# Reshaping a minibinder against a universal stress protein

An exposed β-strand edge offers backbone hydrogen bonds that almost any neighboring strand could supply. The chemical problem is to pair with that edge while also covering the hydrophobic side chains beside it and accommodating the charges around its rim. The site on the universal stress protein of Ligilactobacillus ubinensis posed this problem to a 91-residue minibinder. All structures and outcomes here were computed, and none was checked by experiment.

Target sequence, possibly a single domain of the protein: MYKHILIGIDGSKQAKQAFTIGCSLAEALNAKISLLWVINRDRSMDISFGASEDFYREQAQYARENLQPYIKEATDKKLTVSENVLVGNAKNILADTFPKENGIDLIVIGQTGMNNIEKLVVGSHTSYVIRNSACDVLVVK

Starting binder: ERLVTLDLHTYEQPDHTIINILTERGNQLAILRFRKNHERARAVLQVIALHYAELDDDDDDDEPDDPDAFGGRRVRERLTVDLDAARRLAQ

The predicted pose of the binder on its target:
């Protein structure tokens, strides 16, 4: 059975829904949760927006603040939960490196729009994770 | 006891299965990709059914499912979930 569930958070309503379902699964299966917020970073963003280490530090702090309500809700349900904020290639971190390094056996993420399910938008994090993850994936509307 | 019916569009691949999970009205709830462990898939379906029973399923702008979205043959089936059993699992 599932033992360690990764829930991808990005501040969207869809991520909140993924969190709610991920917590219900963790309760039902006695699984632990890793909450993960990835701040996507690549060279073109640095060049285009003049981004600095201060910018990514501020984005990371903002992510940590926004994760606190999720951490509290999971802790109130007596779930084992960890907070994770990373900067890097969001698709690769979600689909590959974080799951492998942390023993994730289920990824739960929100869907990015209704049309994406029928045609799977190329380059979206959700589509990439469904197609490329080595572990099970649940995409929640 | 309350029963909830899910409409399942299943796509079989060599090393995994994809299930598009819908309401009876055709509104999408979730997509599951799993490595042929049906016990895991059943647990997910029961939790989805439980949360669907608590949602207000309105007339969203959902588009029809593409039968070719994930490749291979799509199999449609219905799953009826006993919500009392699903609640015991979630507790």
């Amino acid at each position: 059975m599932y033992k360690h569930i990764l829930i991808g958070i990005d501040g969207s309503k869809q991520a909140k829904q993924a969190f709610t379902i991920g917590c219900s699964l963790a309760e039902a299966l006695n699984a632990k949760i890793s909450l993960l917020w990835v701040i996507n970073r690549d060279r073109s963003m640095d060049i285009s927006f003049g981004a600095s280490e201060d910018f990514y530090r501020e984005q990371a702090q903002y992510a940590r603040e926004n994760l606190q309500p999720y951490i509290k809700e999971a802790t109130d349900k007596k779930l084992t939960v960890s907070e994770n904020v990373l900067v890097g290639n969001a698709k690769n971190i979600l689909a590959d490196t974080f799951p492998k390094e942390n023993g994730i056996d289920l990824i739960v993420i929100g869907q990015t729009g209704m049309n994406n399910i029928e045609k799977l938008v190329v380059g979206s994090h959700t589509s990439y994770v469904i197609r490329n993850s080595a572990c099970d994936v649940l995409v929640v509307k | 006891e309350r029963l909830v019916t899910l409409d399942l569009h299943t796509y079989e691949q060599p090393d995994h299965t994809i299930i598009n999970i819908l309401t009876e009205r055709g509104n999408q709830l979730a997509i599951l990709r799993f490595r042929k462990n049906h016990e895991r898939a059943r647990a997910v379906l029961q939790v989805i059914a439980l949360h669907y029973a608590e949602l207000d399923d309105d007339d969203d702008d959902d588009e029809p499912d593409d039968p070719d979205a994930f490749g291979g043959r799509r199999v449609r089936e219905r799953l009826t979930v006993d919500l009392d059993a699903a609640r015991r699992l979630a507790q």

In the starting model, binder Leu29, Ile31 and Arg33 paired backbone to backbone with target Lys141, Val139 and Val137. The binder's first helix lay across target Met1, Tyr2, Ile21, Ser24 and Leu25, and its second reached target Ala28. Each mutant was made from, and compared with, the best design so far, called the template.

## Val47→Met

Val47, in the binder's first helix, rested against target Ser24 and Leu25. With methionine there, predicted binding was unchanged. The longer side chain met the same residues, suggesting that this patch accepted either hydrophobic shape. Binder Arg33 gained a hydrogen bond to the backbone of target Cys135, but the template stayed as it was.

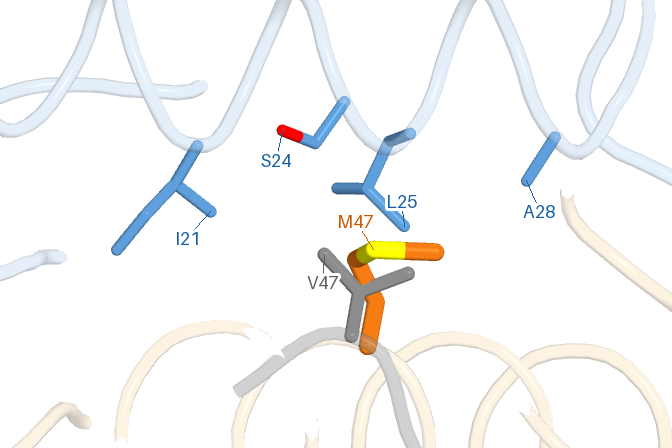
Val47→Met beside target Ile21, Ser24, Leu25 and Ala28, with the old side chain gray, the new one orange and target residues blue. These views use one predicted model apiece and draw its polar contacts as dashes; a bond that most other predictions lack is treated as absent in the text.

## Ala90→Arg

Near the end of the binder's second helix, Ala90 only grazed target Glu27 and Ala28. The arginine mutant had about the same predicted affinity and was set aside. Arg90 lay against target Ala28, and binder His51 reached target Thr20, apparently too little extra contact to matter.

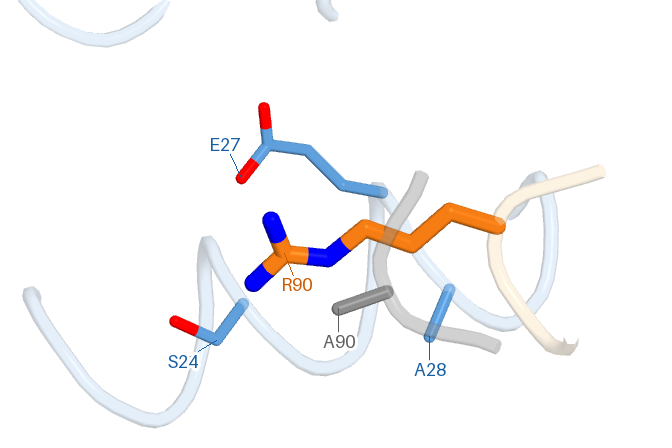
Ala90→Arg with target Ser24, Glu27 and Ala28.

## Glu63→Ala

Glu63 sat in an acidic binder loop and had no lasting contact with the target. Removing its charge was predicted neither to improve nor to impair binding. Alanine just brushed target Asn115, while binder Glu39 lost its contact with target Met1. The starting design remained the template.

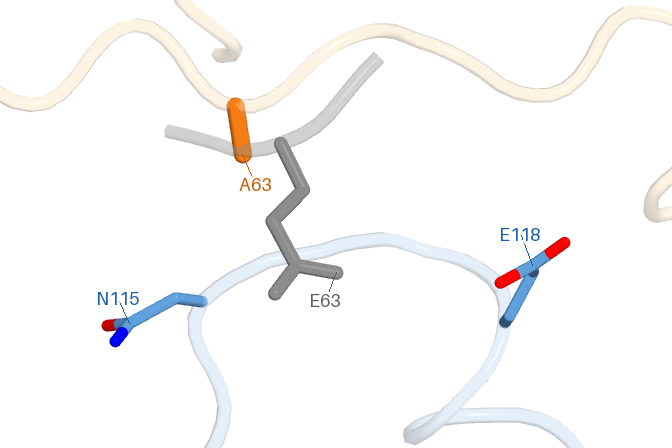
Glu63→Ala with target Asn115 and Glu118.

## Asn20→Asp

Asn20, on the binder's second strand, lay outside the interface. Predicted affinity held level with aspartate, and the swap was dropped. The new residue also stayed clear of the target, so its charge probably had little to attract or repel.

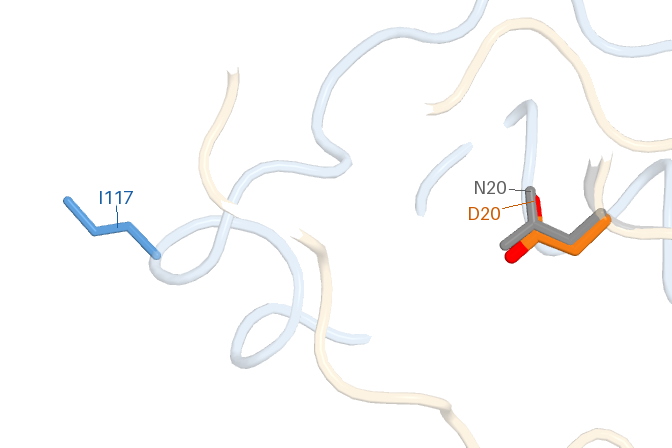
Asn20→Asp with target Ile117.

## Asp60→Thr/Glu63→Met/Pro64→Gly

None of these binder loop residues engaged the target steadily. The mutant was expected to bind about as well as the template, which was retained. Although the loop lost negative charge and exchanged a rigid proline for a flexible glycine, the replacements found no partners either.

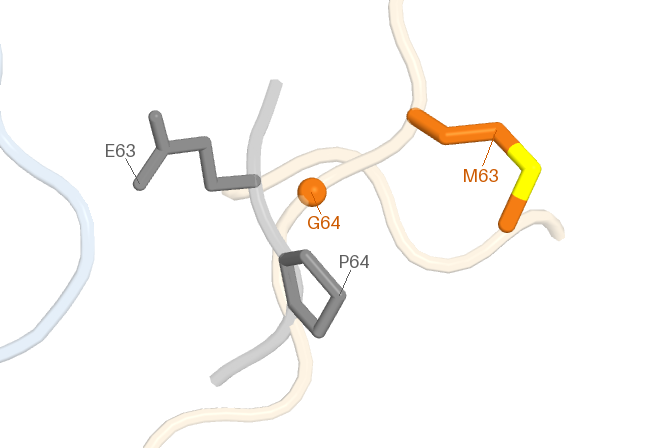
Glu63→Met and Pro64→Gly, with the old binder laid onto the new pose and no target residue near enough to draw.

## Arg2→Glu/Val47→Met/Ala90→Arg

Binder Arg2 had no steady target contact, Val47 lay on target Ser24 and Leu25, and Ala90 skimmed target Glu27 and Ala28. Together the swaps were predicted to stabilize the complex, and this mutant became the template.

Met47 kept the valine's partners, and Arg90 now rested on target Ser24 and Glu27, where a positive side chain plausibly suited the acidic neighbor. Binder Ile48 gained target Leu138, while binder His51 met target Thr20 and hydrogen-bonded to target Gln17. Glu2 remained away from the target.

Both binder helices thus seemed to sit more fully on the site. Yet Met47 and Arg90 had each been neutral alone, and Glu2 was never tried separately, so the gain could be credited only to the combination.

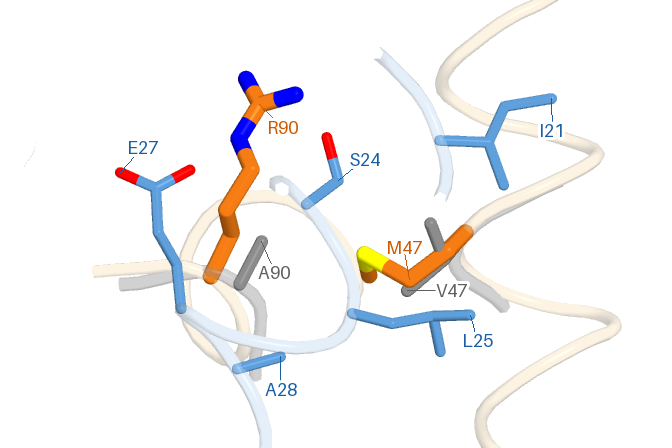
Val47→Met and Ala90→Arg with target Ile21, Ser24, Leu25, Glu27 and Ala28.

## Glu77→Arg

On the binder's fourth strand, Glu77 had no regular partner on the target. Reversing its charge left predicted binding unchanged, so glutamate stayed. Arg77 was likewise out of contact, and a new hydrogen bond from binder Gln28 to the backbone of target Ile117 brought no evident benefit.

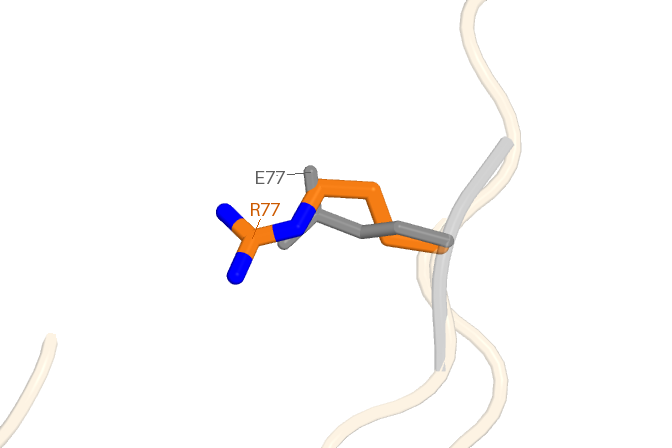
Glu77→Arg, with no target residue close enough to be drawn.

## Leu89→Phe

Leu89, in the binder's second helix, leaned on target Ala28. The phenylalanine mutant was expected to be neither a stronger nor a weaker binder and was not kept. Its ring also reached target Leu29, but extra hydrophobic contact at this edge of the site seemed to count for little.

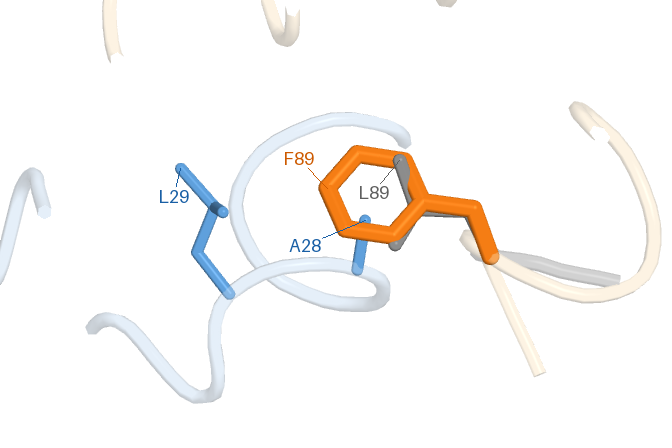
Leu89→Phe against target Ala28 and Leu29.

## Arg33→Gln

Besides pairing its backbone with target Val137, binder Arg33 lay against target Ile130 and hydrogen-bonded to the backbones of Ile130 and Ser133. With glutamine, predicted affinity was about the same, and the template stood.

Gln33 preserved the strand pairing and the bond to target Ile130, though not the packing, while binder Arg35 took up a bond to the backbone of target Ser133. A neutral donor, perhaps helped by that neighbor, could apparently replace the charged one.

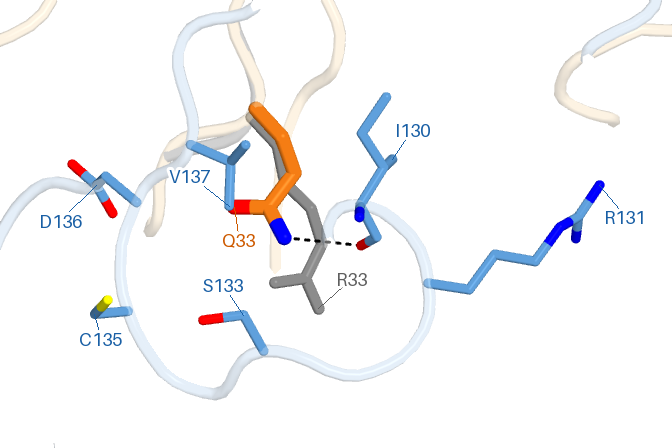
Arg33→Gln with target Ile130, Ser133, Cys135 and Val137.

## Arg33→Gln/Phe34→Val/Phe70→Tyr

On the binder's pairing strand, Arg33 engaged target Ile130, Ser133 and Val137, and Phe34 covered target Asp136. Binder loop residue Phe70 grazed target Arg131. The swaps had no net effect on predicted binding and were discarded.

Gln33 lay against target Ile130 and Val137 with its backbone pairing intact, while Val34 and Tyr70 only skimmed target Asp136 and Glu118, respectively. Binder Gln28 and Ile31 picked up target Met114, and binder Arg35 switched a hydrogen bond from target Ala134 to Ser133. Binder Arg40 lost target Met1 and Asp105. These gains and losses may have cancelled.

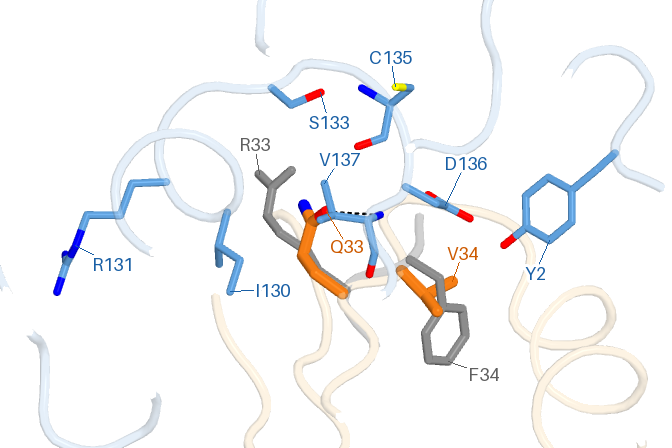
Arg33→Gln and Phe34→Val with target Ile130, Ser133, Asp136 and Val137.

## Gln28→Pro/Arg33→Lys/Arg40→Lys

Binder loop residue Gln28 was only just in reach of target Gln111 and Lys141, and Arg33 bonded to target Ile130, Ser133 and Val137. Arg40, in the first helix, lay on target Met1 and Tyr2 and formed a salt bridge with Asp105. The mutant was predicted neither to stabilize nor to destabilize the complex, leaving the template in place.

Pro28 settled against target Lys141, and Lys33 reproduced the arginine's contacts. Lys40 kept the packing without the salt bridge, suggesting that this ion pair was dispensable.

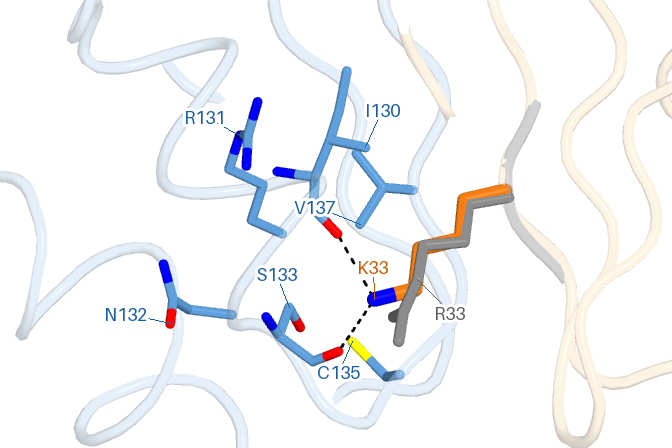
Arg33→Lys with target Ile130, Ser133, Cys135 and Val137.

## Leu32→Asn/Arg35→Lys/Ile48→Phe

Leu32, on the binder's pairing strand, rested on target Leu138. Arg35, in the following loop, hydrogen-bonded to target Ala134 and Asp136, and helical Ile48 met target Ile21 and Leu138. Predicted affinity was far lower, and the mutant was rejected.

No reliable pose emerged, so new contacts could not be read. A polar amide and a bulky ring may both have fitted poorly around target Leu138, but no single swap could be blamed.

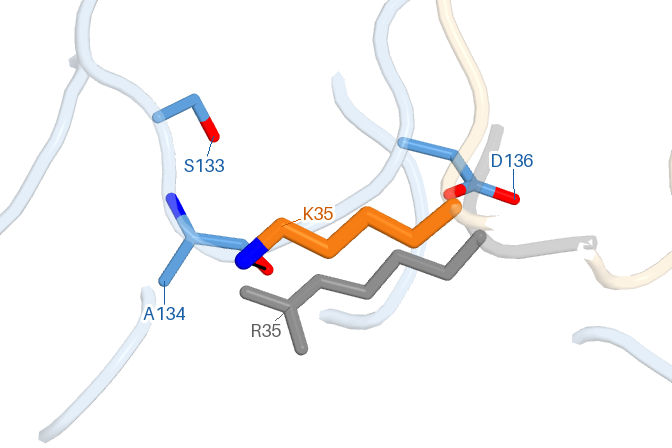
Arg35→Lys with target Ser133, Ala134 and Asp136.

## Leu89→Tyr

The template still had binder Leu89 against target Ala28. Tyrosine made no real difference to predicted binding and was not carried forward. Like phenylalanine, it spanned target Ala28 and Leu29, so this position appeared to tolerate a ring, with or without a hydroxyl.

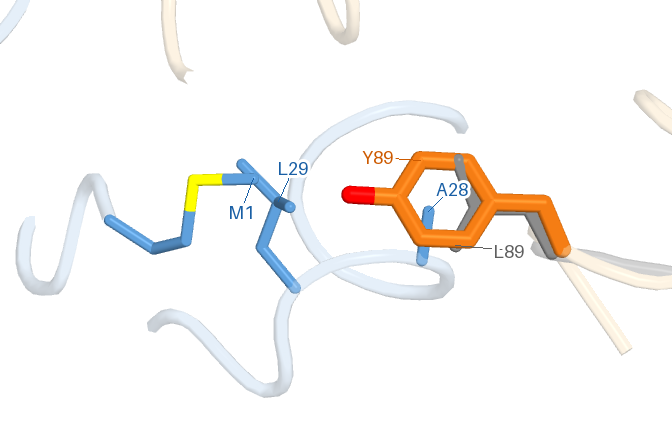
Leu89→Tyr with target Met1, Ala28 and Leu29.

## Arg33→Lys/Arg35→Gly/Arg40→Lys

These binder arginines engaged target Ile130, Ser133 and Val137 (Arg33), Ala134 and Asp136 (Arg35), and Met1, Tyr2 and Asp105 (Arg40). Predicted affinity matched that of the template, which was kept.

The lysines behaved as before. Gly35 lost target Ala134 but still bonded to Asp136 through its backbone, implying that position 35 did not need a side chain.

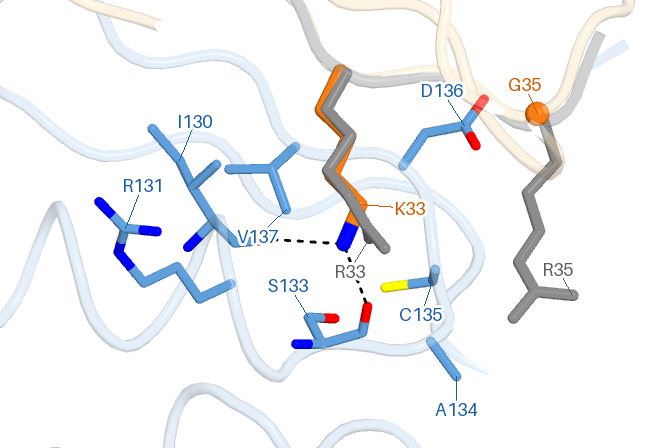
Arg33→Lys and Arg35→Gly with target Ile130, Ser133, Ala134 and Asp136.

## Leu32→Val/Arg40→Val/Arg90→Trp

Binder Leu32 covered target Leu138, Arg40 met target Met1, Tyr2 and Asp105, and Arg90 lay along target Ser24 and Glu27. This mutant was expected to be a much weaker binder and was abandoned.

Val32 scarcely reached target Val137 and Leu138, Val40 retained only target Tyr2, and Trp90 shifted to target Ala28 and Leu29. Binder Phe34, Val44 and Ile48 lost target Asp136, Leu25 and Leu138, respectively, although binder Phe70 gained target Ile130. The shorter side chains probably loosened the central packing, but the swaps could not be separated.

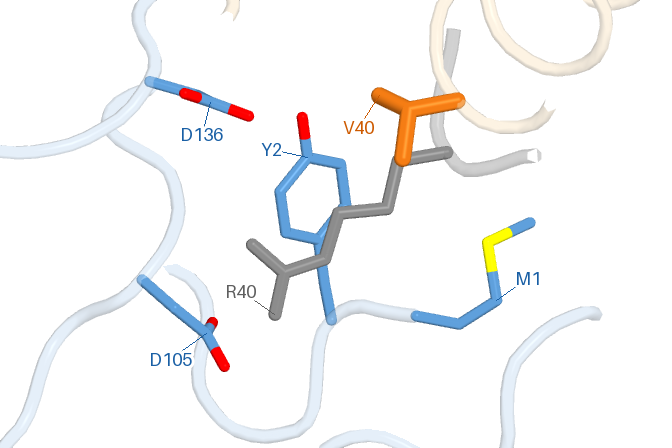
Arg40→Val with target Met1, Tyr2, Asp105 and Asp136.

## Leu32→Glu/Tyr52→Phe/Asp68→Thr

Binder Leu32 sat on target Leu138, helical Tyr52 lightly touched target Ile21, Val140 and Lys141, and loop residue Asp68 had no steady partner. The swaps were predicted to impair binding severely, so the template was unchanged.

The mutant could not be placed on the target with confidence. Burying a carboxylate against a leucine would be costly, and every sharply weaker prediction had involved replacing Leu32. That made it the leading suspect, although it was never swapped alone.

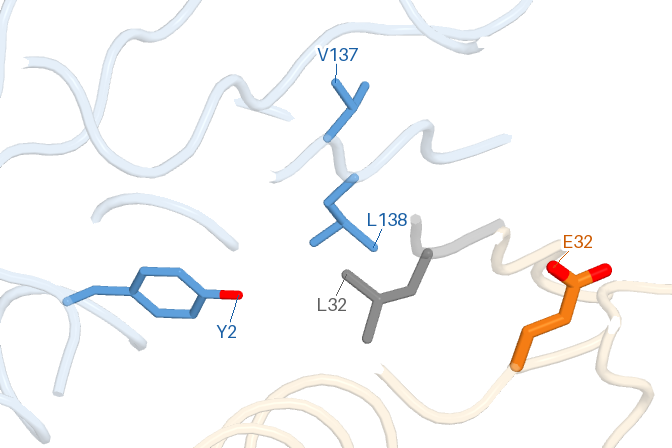
Leu32→Glu with target Tyr2, Val137 and Leu138, the mutant laid onto the earlier design's pose.

## Val44→Pro

Val44, in the binder's first helix, lay against target Leu25 and Leu138. With proline, predicted affinity was higher, and the mutant became the template.

Pro44 kept target Leu25 and exchanged Leu138 for Tyr2. Binder Arg40 gained a backbone hydrogen bond to target Tyr2 but lost its salt bridge to Asp105, and binder Arg35 lost its bond to target Ala134.

Proline usually disturbs a helix because it lacks an amide hydrogen. Here it may have freed the carbonyl of Arg40, one turn earlier, to bond with the target, while its ring fitted against the tyrosine. The gain belonged to this swap, though the mechanism remained an inference.

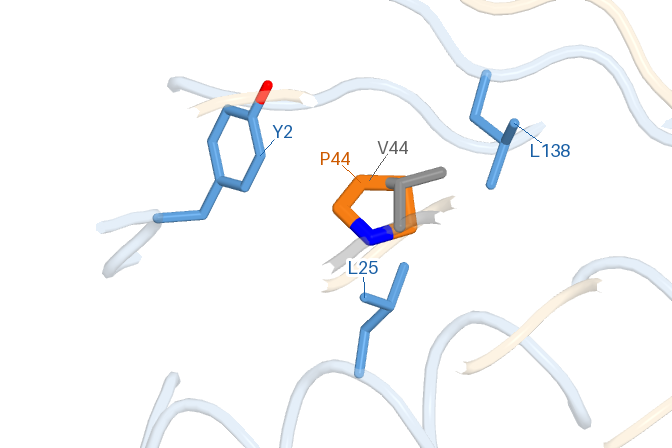
Val44→Pro with target Tyr2, Leu25 and Leu138.

## The final template

The best design overall carried Arg2→Glu/Val44→Pro/Val47→Met/Ala90→Arg. It was expected to be a stronger binder than the starting design, and its interface was modelled with confidence.

Final binder: EELVTLDLHTYEQPDHTIINILTERGNQLAILRFRKNHERARAPLQMIALHYAELDDDDDDDEPDDPDAFGGRRVRERLTVDLDAARRLRQ

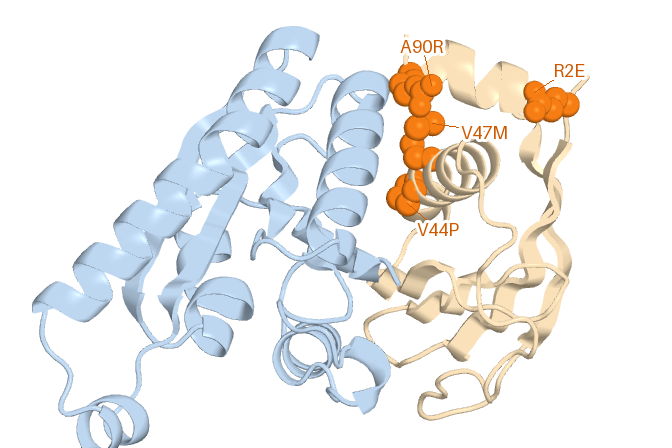
The whole final complex, with the target pale blue, the binder pale orange and side chains that differ from the start as orange spheres.

## What this target wants from a binder

The predictions favored a strand paired with target Val137, Val139 and Lys141 through binder positions 33, 31 and 29, with hydrophobic packing beside it. Binder Leu32 and Ile48 covered target Leu138, and Ile48 also met target Ile21. Along the first helix, proline was preferred to valine at 44, against target Tyr2 and Leu25. Met47 and Arg90, around target Ser24, helped only as part of a combination with Glu2.

The rim was more permissive. Binder position 33 accepted arginine, lysine or glutamine, all able to donate hydrogen bonds to the target backbone. Position 40 accepted either long basic residue over target Met1 and Tyr2, position 35 tolerated glycine, and position 89 took leucine or an aromatic ring. Swaps confined to positions away from the interface offered no predicted gain.

Above all, the predictions argued against disturbing the packing on target Leu138 with a shorter, polar or charged residue at binder position 32, although that warning rested on mutants carrying several swaps.